# Mutating a minibinder against the ATP synthase epsilon chain

The target is the ATP synthase epsilon chain from Clostridium.

Target sequence: MSKKYTLKIITPDRELFEGEVSKTVIPTNDGNIEIYANHTPITVITVPNKTEFVDEAENKKILFTSSGVVTFNDGMLTFCCESGEWPEEIDIARAEDAKMRAENRIKDSSKFDEKRAKLALSRALVRIDIKNNL

Starting binder: LGEEIIERLKRRYERFAKRLSKKEAEAFIKYAYKKLKRFKEAVEKAEAMGEETAKEYLQEDLDDIKDEEPPQ

Here is the predicted structure of the unmutated complex.
């Protein structure tokens, strides 16, 4: 029933995860994509958000992942992102500061790109959400 | 300024690609070139702003890149 496949989540600096999983939920610009072992091959660009998976022990895991690319083929899902953070690695004070800076930039749109400030706010809110739901 | 950030991105992407299979590297390179192109365009726009404003304008992109400089 829960056929497994290999998930690798890696960044240029380190490997965040490698192991067997039954499901990975990938954040994309068009919404989340759920990948099970029988999913057709896919390549997709991801957005900064939380990434969830169900590991071999059937434990649900969550982490923050930056933008990147996912490739699924032949029982291997490789998530290449620029950075990622497990909940215990998230600095909540830094995330709250980033939230405040982004909110201020949105209010002062004459000096700042509002679209970019909203993206920075979203990243901060995702990190805070992950940390608060531990 | 921008050129230093671009050089750091290129090093990160090159190191990363060496660790990937051929298919994975091809997919990553397409993503990386699109992101690098967009970042270069953002840097060019920011250069008209003055140095301190340019750093704030690009802060989102900088937050995504691991800073290779240690804190003081």
């Amino acid at each position: 029933m829960s056929k497994k496949y290999t998930l690798k989540i890696i960044t240029p600096d380190r490997e965040l995860f490698e192991g067997e999983v039954s499901k990975t939920v990938i954040p994309t610009n068009d919404g989340n994509i759920e990948i099970y072992a029988n999913h057709t091959p896919i390549t997709v660009i991801t957005v900064p958000n939380k990434t969830e998976f169900v590991d071999e022990a059937e434990n649900k895991k969550i982490l923050f992942t930056s933008s990147g690319v996912v490739t699924f083929n032949d029982g291997m899902l490789t998530f290449c992102c620029e950075s990622g953070e497990w909940p215990e690695e998230i600095d909540i004070a830094r995330a709250e500061d980033a939230k405040m800076r982004a909110e201020n930039r949105i209010k002062d749109s004459s000096k700042f790109d509002e679209k970019r400030a909203k993206l920075a706010l979203s990243r901060a809110l995702v990190r805070i959400d992950i940390k608060n739901n531990l | 300024l921008g050129e230093e950030i671009i050089e750091r991105l290129k090093r990160r992407y090159e190191r990363f690609a060496k660790r990937l299979s051929k298919k994975e590297a091809e997919a990553f390179i397409k993503y990386a070139y699109k992101k690098l192109k967009r970042f270069k365009e953002a840097v060019e726009k920011a250069e008209a702003m003055g140095e301190e404003t340019a750093k704030e304008y690009l802060q989102e992109d900088l937050d995504d890149i691991k800073d290779e400089e240690p804190p003081q």

All structures and binding outcomes here are computed predictions, not measurements.

## Helices 1 and 3

What happens with Y13Q, F16L and L58Y? Binder Tyr13 hydrogen-bonds to target Glu82, Phe16 rests against target Ile10, Thr11, Pro12 and Cys80, and Leu58 grazes target Arg116. The variant is predicted to bind worse, so the starting binder remains the parent sequence. No reliable pose emerges, though losing both aromatic rings may loosen the packing.

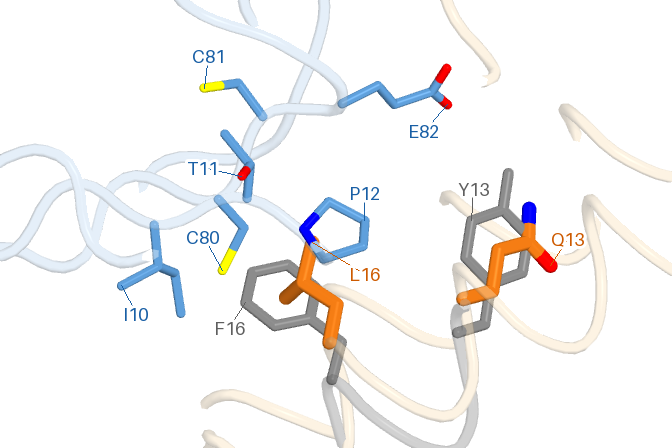
F16L and Y13Q, with old side chains gray and new ones orange, near target Ile10, Pro12, Cys80 and Glu82 in blue. Here and below, any dashes link polar atoms that lie close in one sampled model; only those that persist from model to model count as bonds in the text.

What does R12E do alone? Binder Arg12 touches target Pro12, forms a salt bridge with Asp13 and hydrogen-bonds to the Glu82 backbone. The mutation is predicted to destabilize the complex greatly. The binder cannot be placed with confidence, plausibly because glutamate repels the aspartate that arginine attracts.

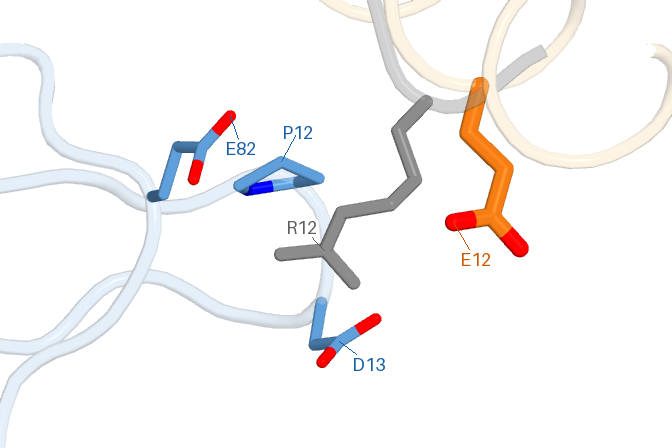
R12E beside target Pro12, Asp13 and Glu82.

How does D61A fare? Binder Asp61 forms a salt bridge with target Arg116. The mutation is expected to help and enters the parent sequence. Ala61 hardly reaches Arg116, but the binder shifts, bringing its Asp67 against target Ser66 and its Glu69 against target Ala98. The benefit may come from this repositioning.

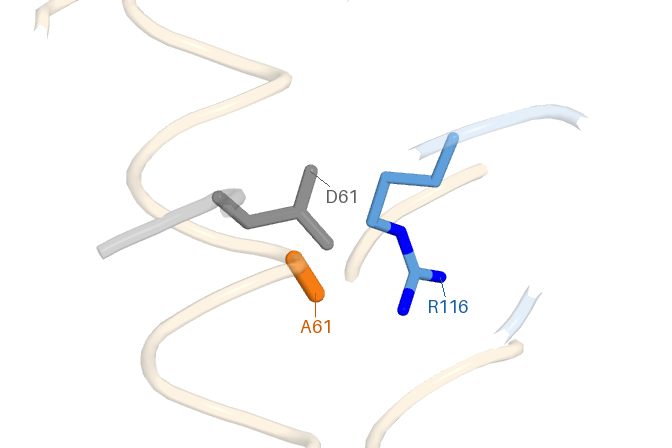
D61A near target Arg116, with the old binder laid onto the new pose.

What follows from R12E, F16G and E60D? Binder Arg12 pairs with target Asp13, Phe16 covers the target patch around Pro12 and Cys80, and Glu60 leans on target Arg105. This trial is predicted to bind far worse and yields no dependable pose. The charge reversal is unfavorable even alone, and glycine probably compounds it by emptying the patch and weakening the helix.

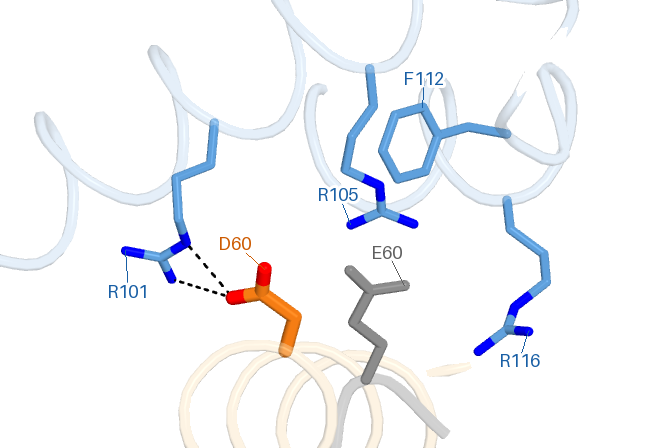
E60D among target Arg101, Arg105, Phe112 and Arg116.

What about F16M, A61L and K66E? Binder Phe16 occupies that same patch, Ala61 brushes target Arg116, and Lys66 just reaches target Glu82 and Ser83. Together the mutations are predicted to stabilize the complex greatly, and all are carried forward. In a shifted pose, Met16 keeps the patch and adds target Cys81, Leu61 packs against Arg116, and a backbone hydrogen bond links Glu66 to target Arg94. Closer nonpolar packing and extra negative charge near the target's arginines could both contribute.

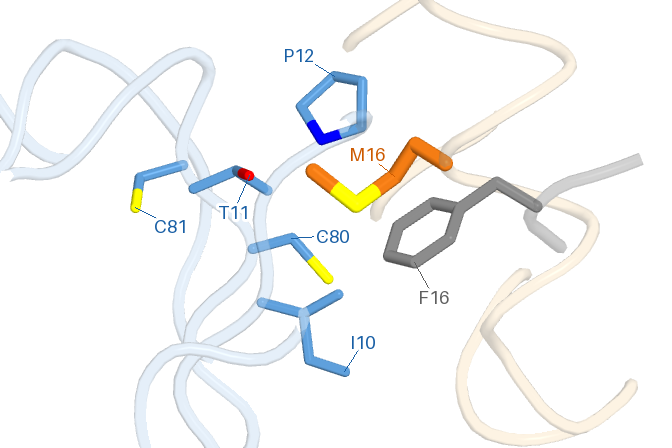
F16M against target Ile10, Thr11, Pro12, Cys80 and Cys81.

## Across the target's strands and helices

Where do K35M, Y57Q and E60S lead? Binder Lys35 pairs with target Glu82, Tyr57 hydrogen-bonds to target Arg116, and Glu60 forms salt bridges with target Arg105 and Arg116. Predicted binding is about the same, so the parent sequence stays. Met35 gives up its salt bridge, Gln57 reaches target Lys111 and Phe112, and Ser60 hydrogen-bonds to Arg116. Gains and losses may cancel.

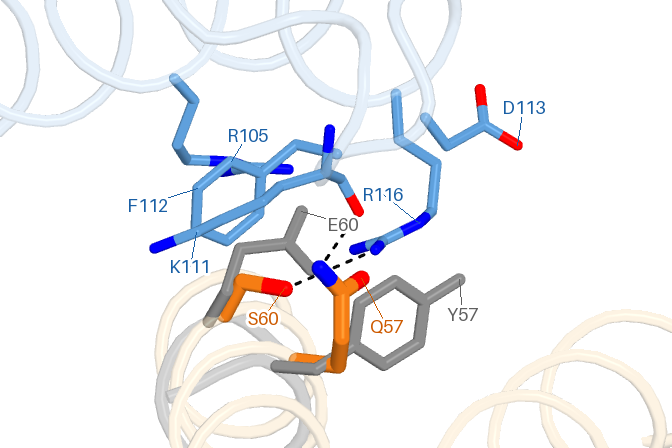
E60S and Y57Q near target Arg105, Lys111, Phe112 and Arg116.

How do R12H, M16W and F28V compare with the parent sequence? Binder Arg12 pairs with target Asp13, Met16 spans the patch from target Ile10 to Cys81, and Phe28 lies on target Val69 and Cys80. The set is expected to hurt badly. His12 touches only target Pro12, Trp16 loses target Ile10 and Thr11 while reaching Glu82, and Val28 loses Val69. The missing salt bridge and a poorer nonpolar fit are likely causes.

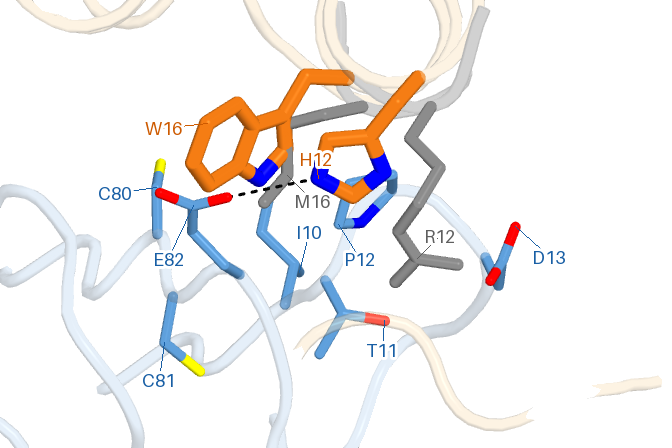
M16W and R12H near target Ile10, Pro12, Asp13 and Glu82.

What comes of E66D and D67L? Binder Glu66 has a backbone hydrogen bond to target Arg94, while Asp67 forms salt bridges with target Arg123 and Arg127. The pair is predicted to destabilize the complex severely. Asp66 preserves the backbone bond, but Leu67 trades its salt bridges for contact with target Ala98, making the lost charge the likelier cause.

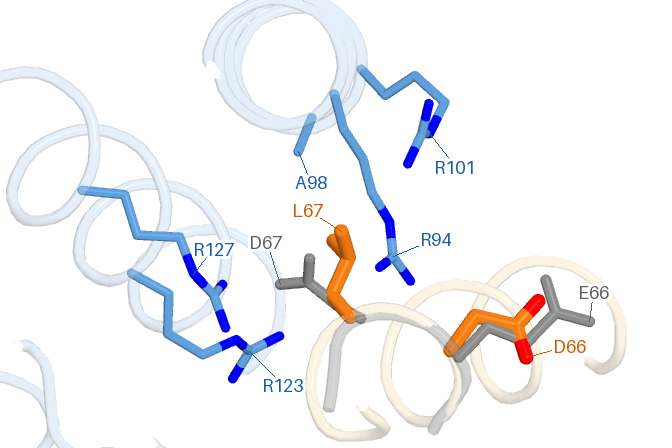
D67L and E66D near target Arg94, Ala98, Arg123 and Arg127.

What does A42Q change? Binder Ala42 only skims target Arg116. The mutation is expected to make little difference and is not kept. Gln42 hydrogen-bonds to target Asp113 and Arg116, but binder Tyr57 loses its bond to Arg116 and binder Glu60 its salt bridge with target Arg105, suggesting an even exchange.

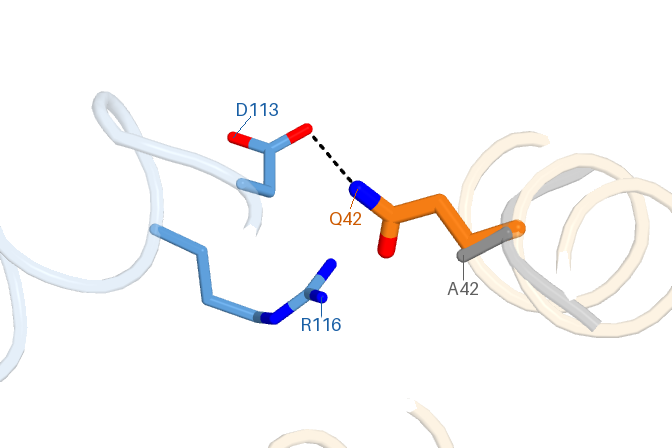
A42Q beside target Asp113 and Arg116.

## Around target Glu82 and Arg123

How does the binder take R19V, Y31N and D67E? Its Arg19 hydrogen-bonds to the target backbone from Thr11 to Asp13, its Tyr31 lies on target Gly68 and Val69 and bonds to Glu82, and its Asp67 pairs with target Arg123 and Arg127. The variant is predicted to bind much worse, and its placement is uncertain. Since Glu67 keeps the charge, the shortened side chains at 19 and 31 are the stronger suspects.

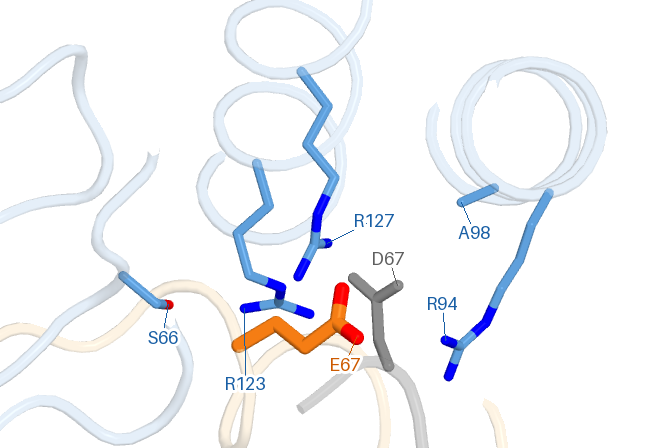
D67E near target Arg94, Arg123 and Arg127, with the variant laid onto the earlier pose.

And Y31A, K35N and Y57W? Binder Tyr31 and Lys35 both engage target Glu82, and Tyr57 hydrogen-bonds to target Arg116. These mutations are expected to hurt greatly. There is no trustworthy pose to inspect, but alanine and asparagine may be too short to hold Glu82.

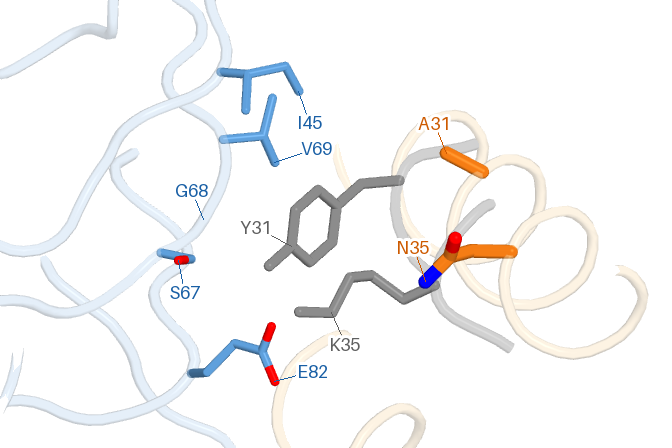
Y31A and K35N near target Gly68, Val69 and Glu82, with the variant laid onto the earlier pose.

What if D67L comes with P70L? Binder Asp67 bridges target Arg123 and Arg127, and Pro70 rests on target Asp13. The combination is predicted to destabilize the complex sharply. Neither leucine finds a lasting contact, and binder Glu66 loses its bond to target Arg94. A nonpolar residue at 67 again seems ill suited to the arginines, though replacing the rigid proline may also matter.

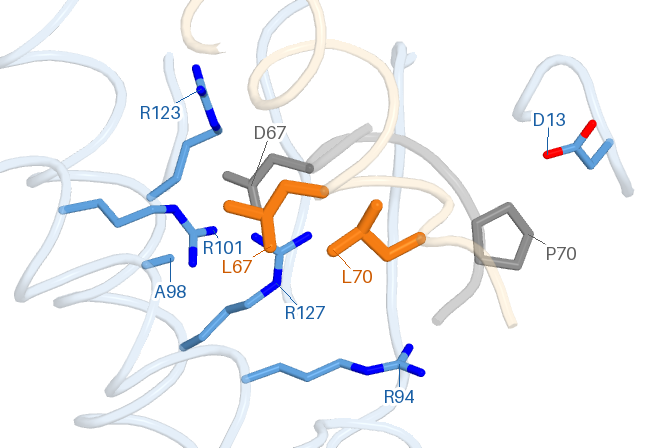
D67L and P70L with target Asp13, Arg123 and Arg127.

What is the effect of Y31Q, E66Y and D67Y? Binder Tyr31 contacts target Gly68, Val69 and Glu82, while Glu66 and Asp67 engage target Arg94, Arg123 and Arg127. This trial is predicted to bind far worse. Gln31 now touches target Ile45, Tyr66 lies against Glu82, and Tyr67 scarcely meets target Ser83. Losing the ring at 31 and the salt bridges at 67 probably outweighs these contacts.

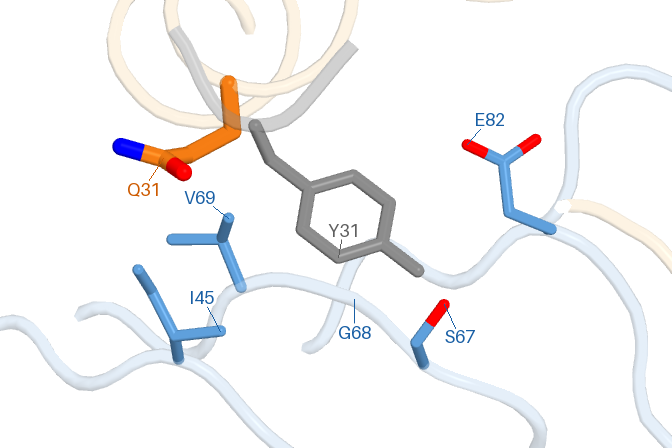
Y31Q among target Ile45, Gly68, Val69 and Glu82.

## Helix 3 and its surroundings

What do Y57L and E60S do together? Binder Tyr57 hydrogen-bonds to target Arg116, and Glu60 pairs with target Arg105 and Arg116. The mutations are predicted to stabilize the complex, and both join the parent sequence. Leu57 settles against target Lys111 and Phe112, while Ser60 still touches Arg105 and Phe112 and hydrogen-bonds to Arg116. E60S also appears in the neutral trial with K35M and Y57Q, so the difference may lie in leucine's nonpolar packing, in retaining binder Lys35, or in both.

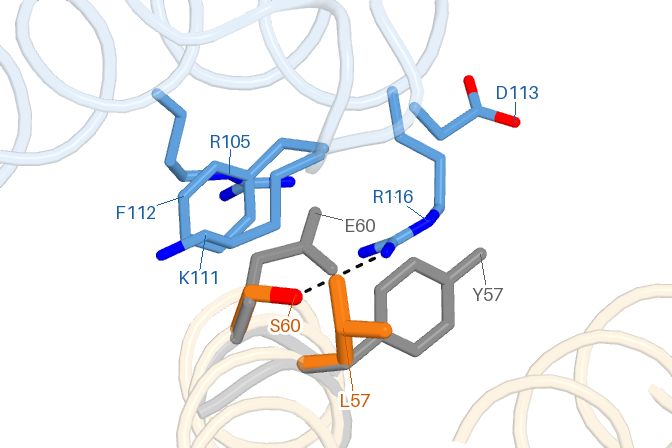
E60S and Y57L near target Arg105, Lys111, Phe112 and Arg116.

How does Y33N turn out? Binder Tyr33 has no persistent contact with the target. Predicted binding is essentially unchanged, and the parent sequence stands. Asn33 makes no lasting contact either, which probably explains the tolerance.

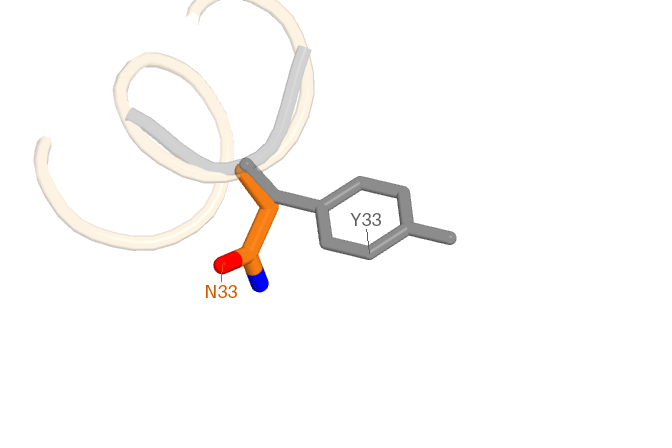
Y33N, with no target residue close enough to draw.

What does D67Y do by itself? Binder Asp67 now forms salt bridges with target Arg101 and Arg123. The mutation is expected to hurt. Tyr67 packs against target Arg94, Ala95, Ala98 and Arg127 and hydrogen-bonds to the Ala95 backbone, yet this broader contact apparently cannot replace the charge pairing.

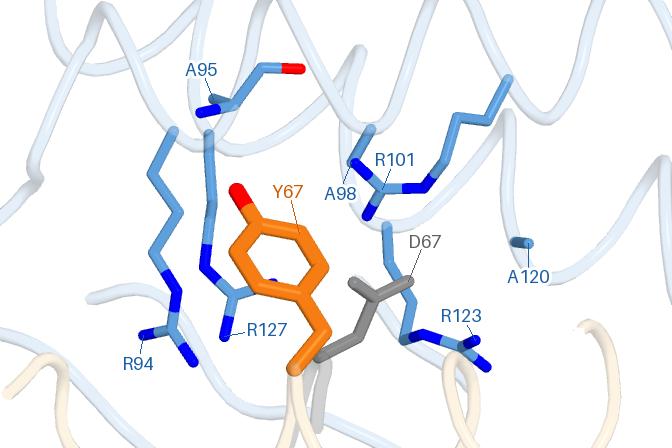
D67Y among target Arg94, Ala95, Ala98, Arg101, Arg123 and Arg127.

What results from R15Y, Y31S and E68N? Binder Arg15 pairs with target Asp13, Tyr31 bonds to target Glu82, and Glu68 hydrogen-bonds to target Ser66 and Ser83 and pairs with Arg123. The variant is predicted to bind much worse, with no convincing pose. Removing complementary charges and an aromatic ring likely weakens several sites at once.

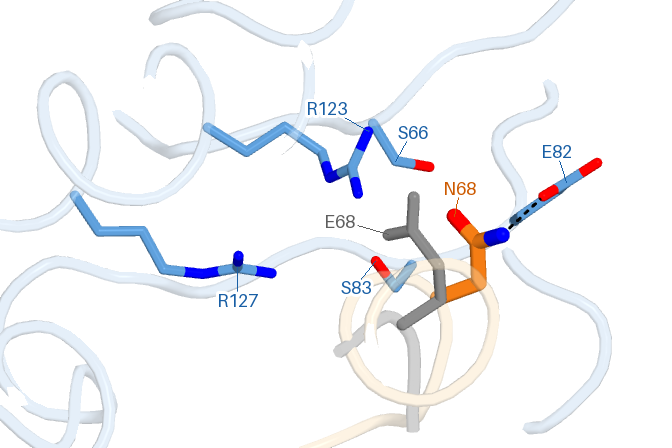
E68N near target Ser66, Glu82, Ser83 and Arg123.

What happens with E69G? Binder Glu69 hydrogen-bonds through its backbone to target Arg94. The complex is predicted to be about as stable as before, and the mutation is not adopted. Gly69 makes the same bond, suggesting that the side chain adds little.

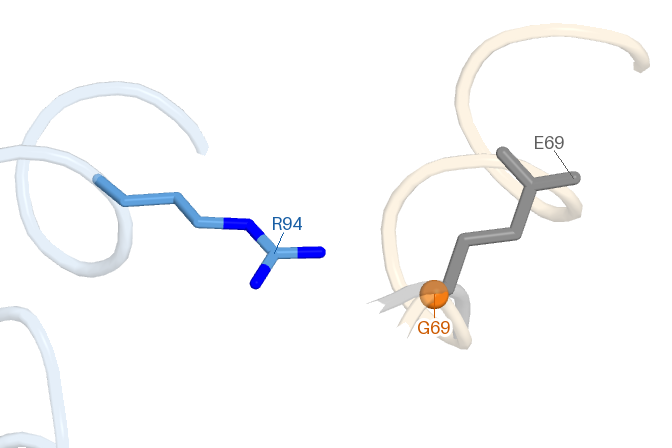
E69G beside target Arg94.

## The whole interface

The best design carries F16M, Y57L, E60S, D61L and K66E, and is predicted to bind far better than the start.

Its sequence: LGEEIIERLKRRYERMAKRLSKKEAEAFIKYAYKKLKRFKEAVEKAEAMGEETAKELLQSLLDDIEDEEPPQ

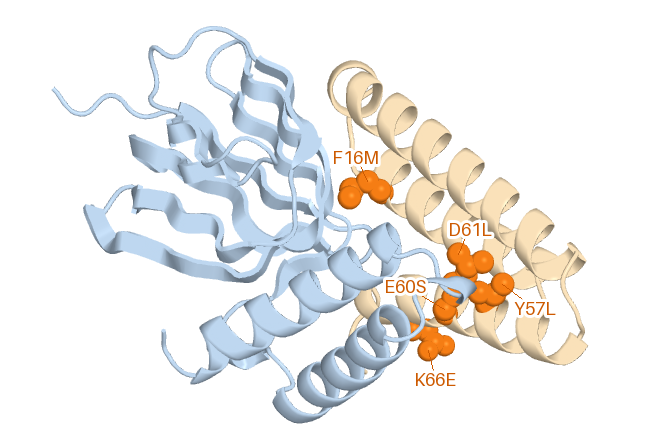
The final complex, with the target pale blue, the binder pale orange and side chains that differ from the start as orange spheres.

What does this target want from a binder? Along its strands and adjoining loops, the predictions favor arginine at binder position 12, facing target Asp13. Combined mutations suggest, less directly, keeping binder Arg15 and Arg19 by that loop, flexible Met16 and aromatic Phe28 around target Cys80, and binder Tyr31 and Lys35 at target Glu82.

Along the target's arginine-rich helices, the predictions favor an acidic end to binder helix 3, most clearly Asp67, with Glu66 and Glu68 supported only in combination. Earlier in that helix, they favor leucines at 57 and 61 with a small polar serine at 60, so not every salt bridge needs preserving. They argue against negative charge at binder position 12 and leucine or tyrosine at 67, and more tentatively against glycine or tryptophan at 16 and smaller replacements for Tyr31.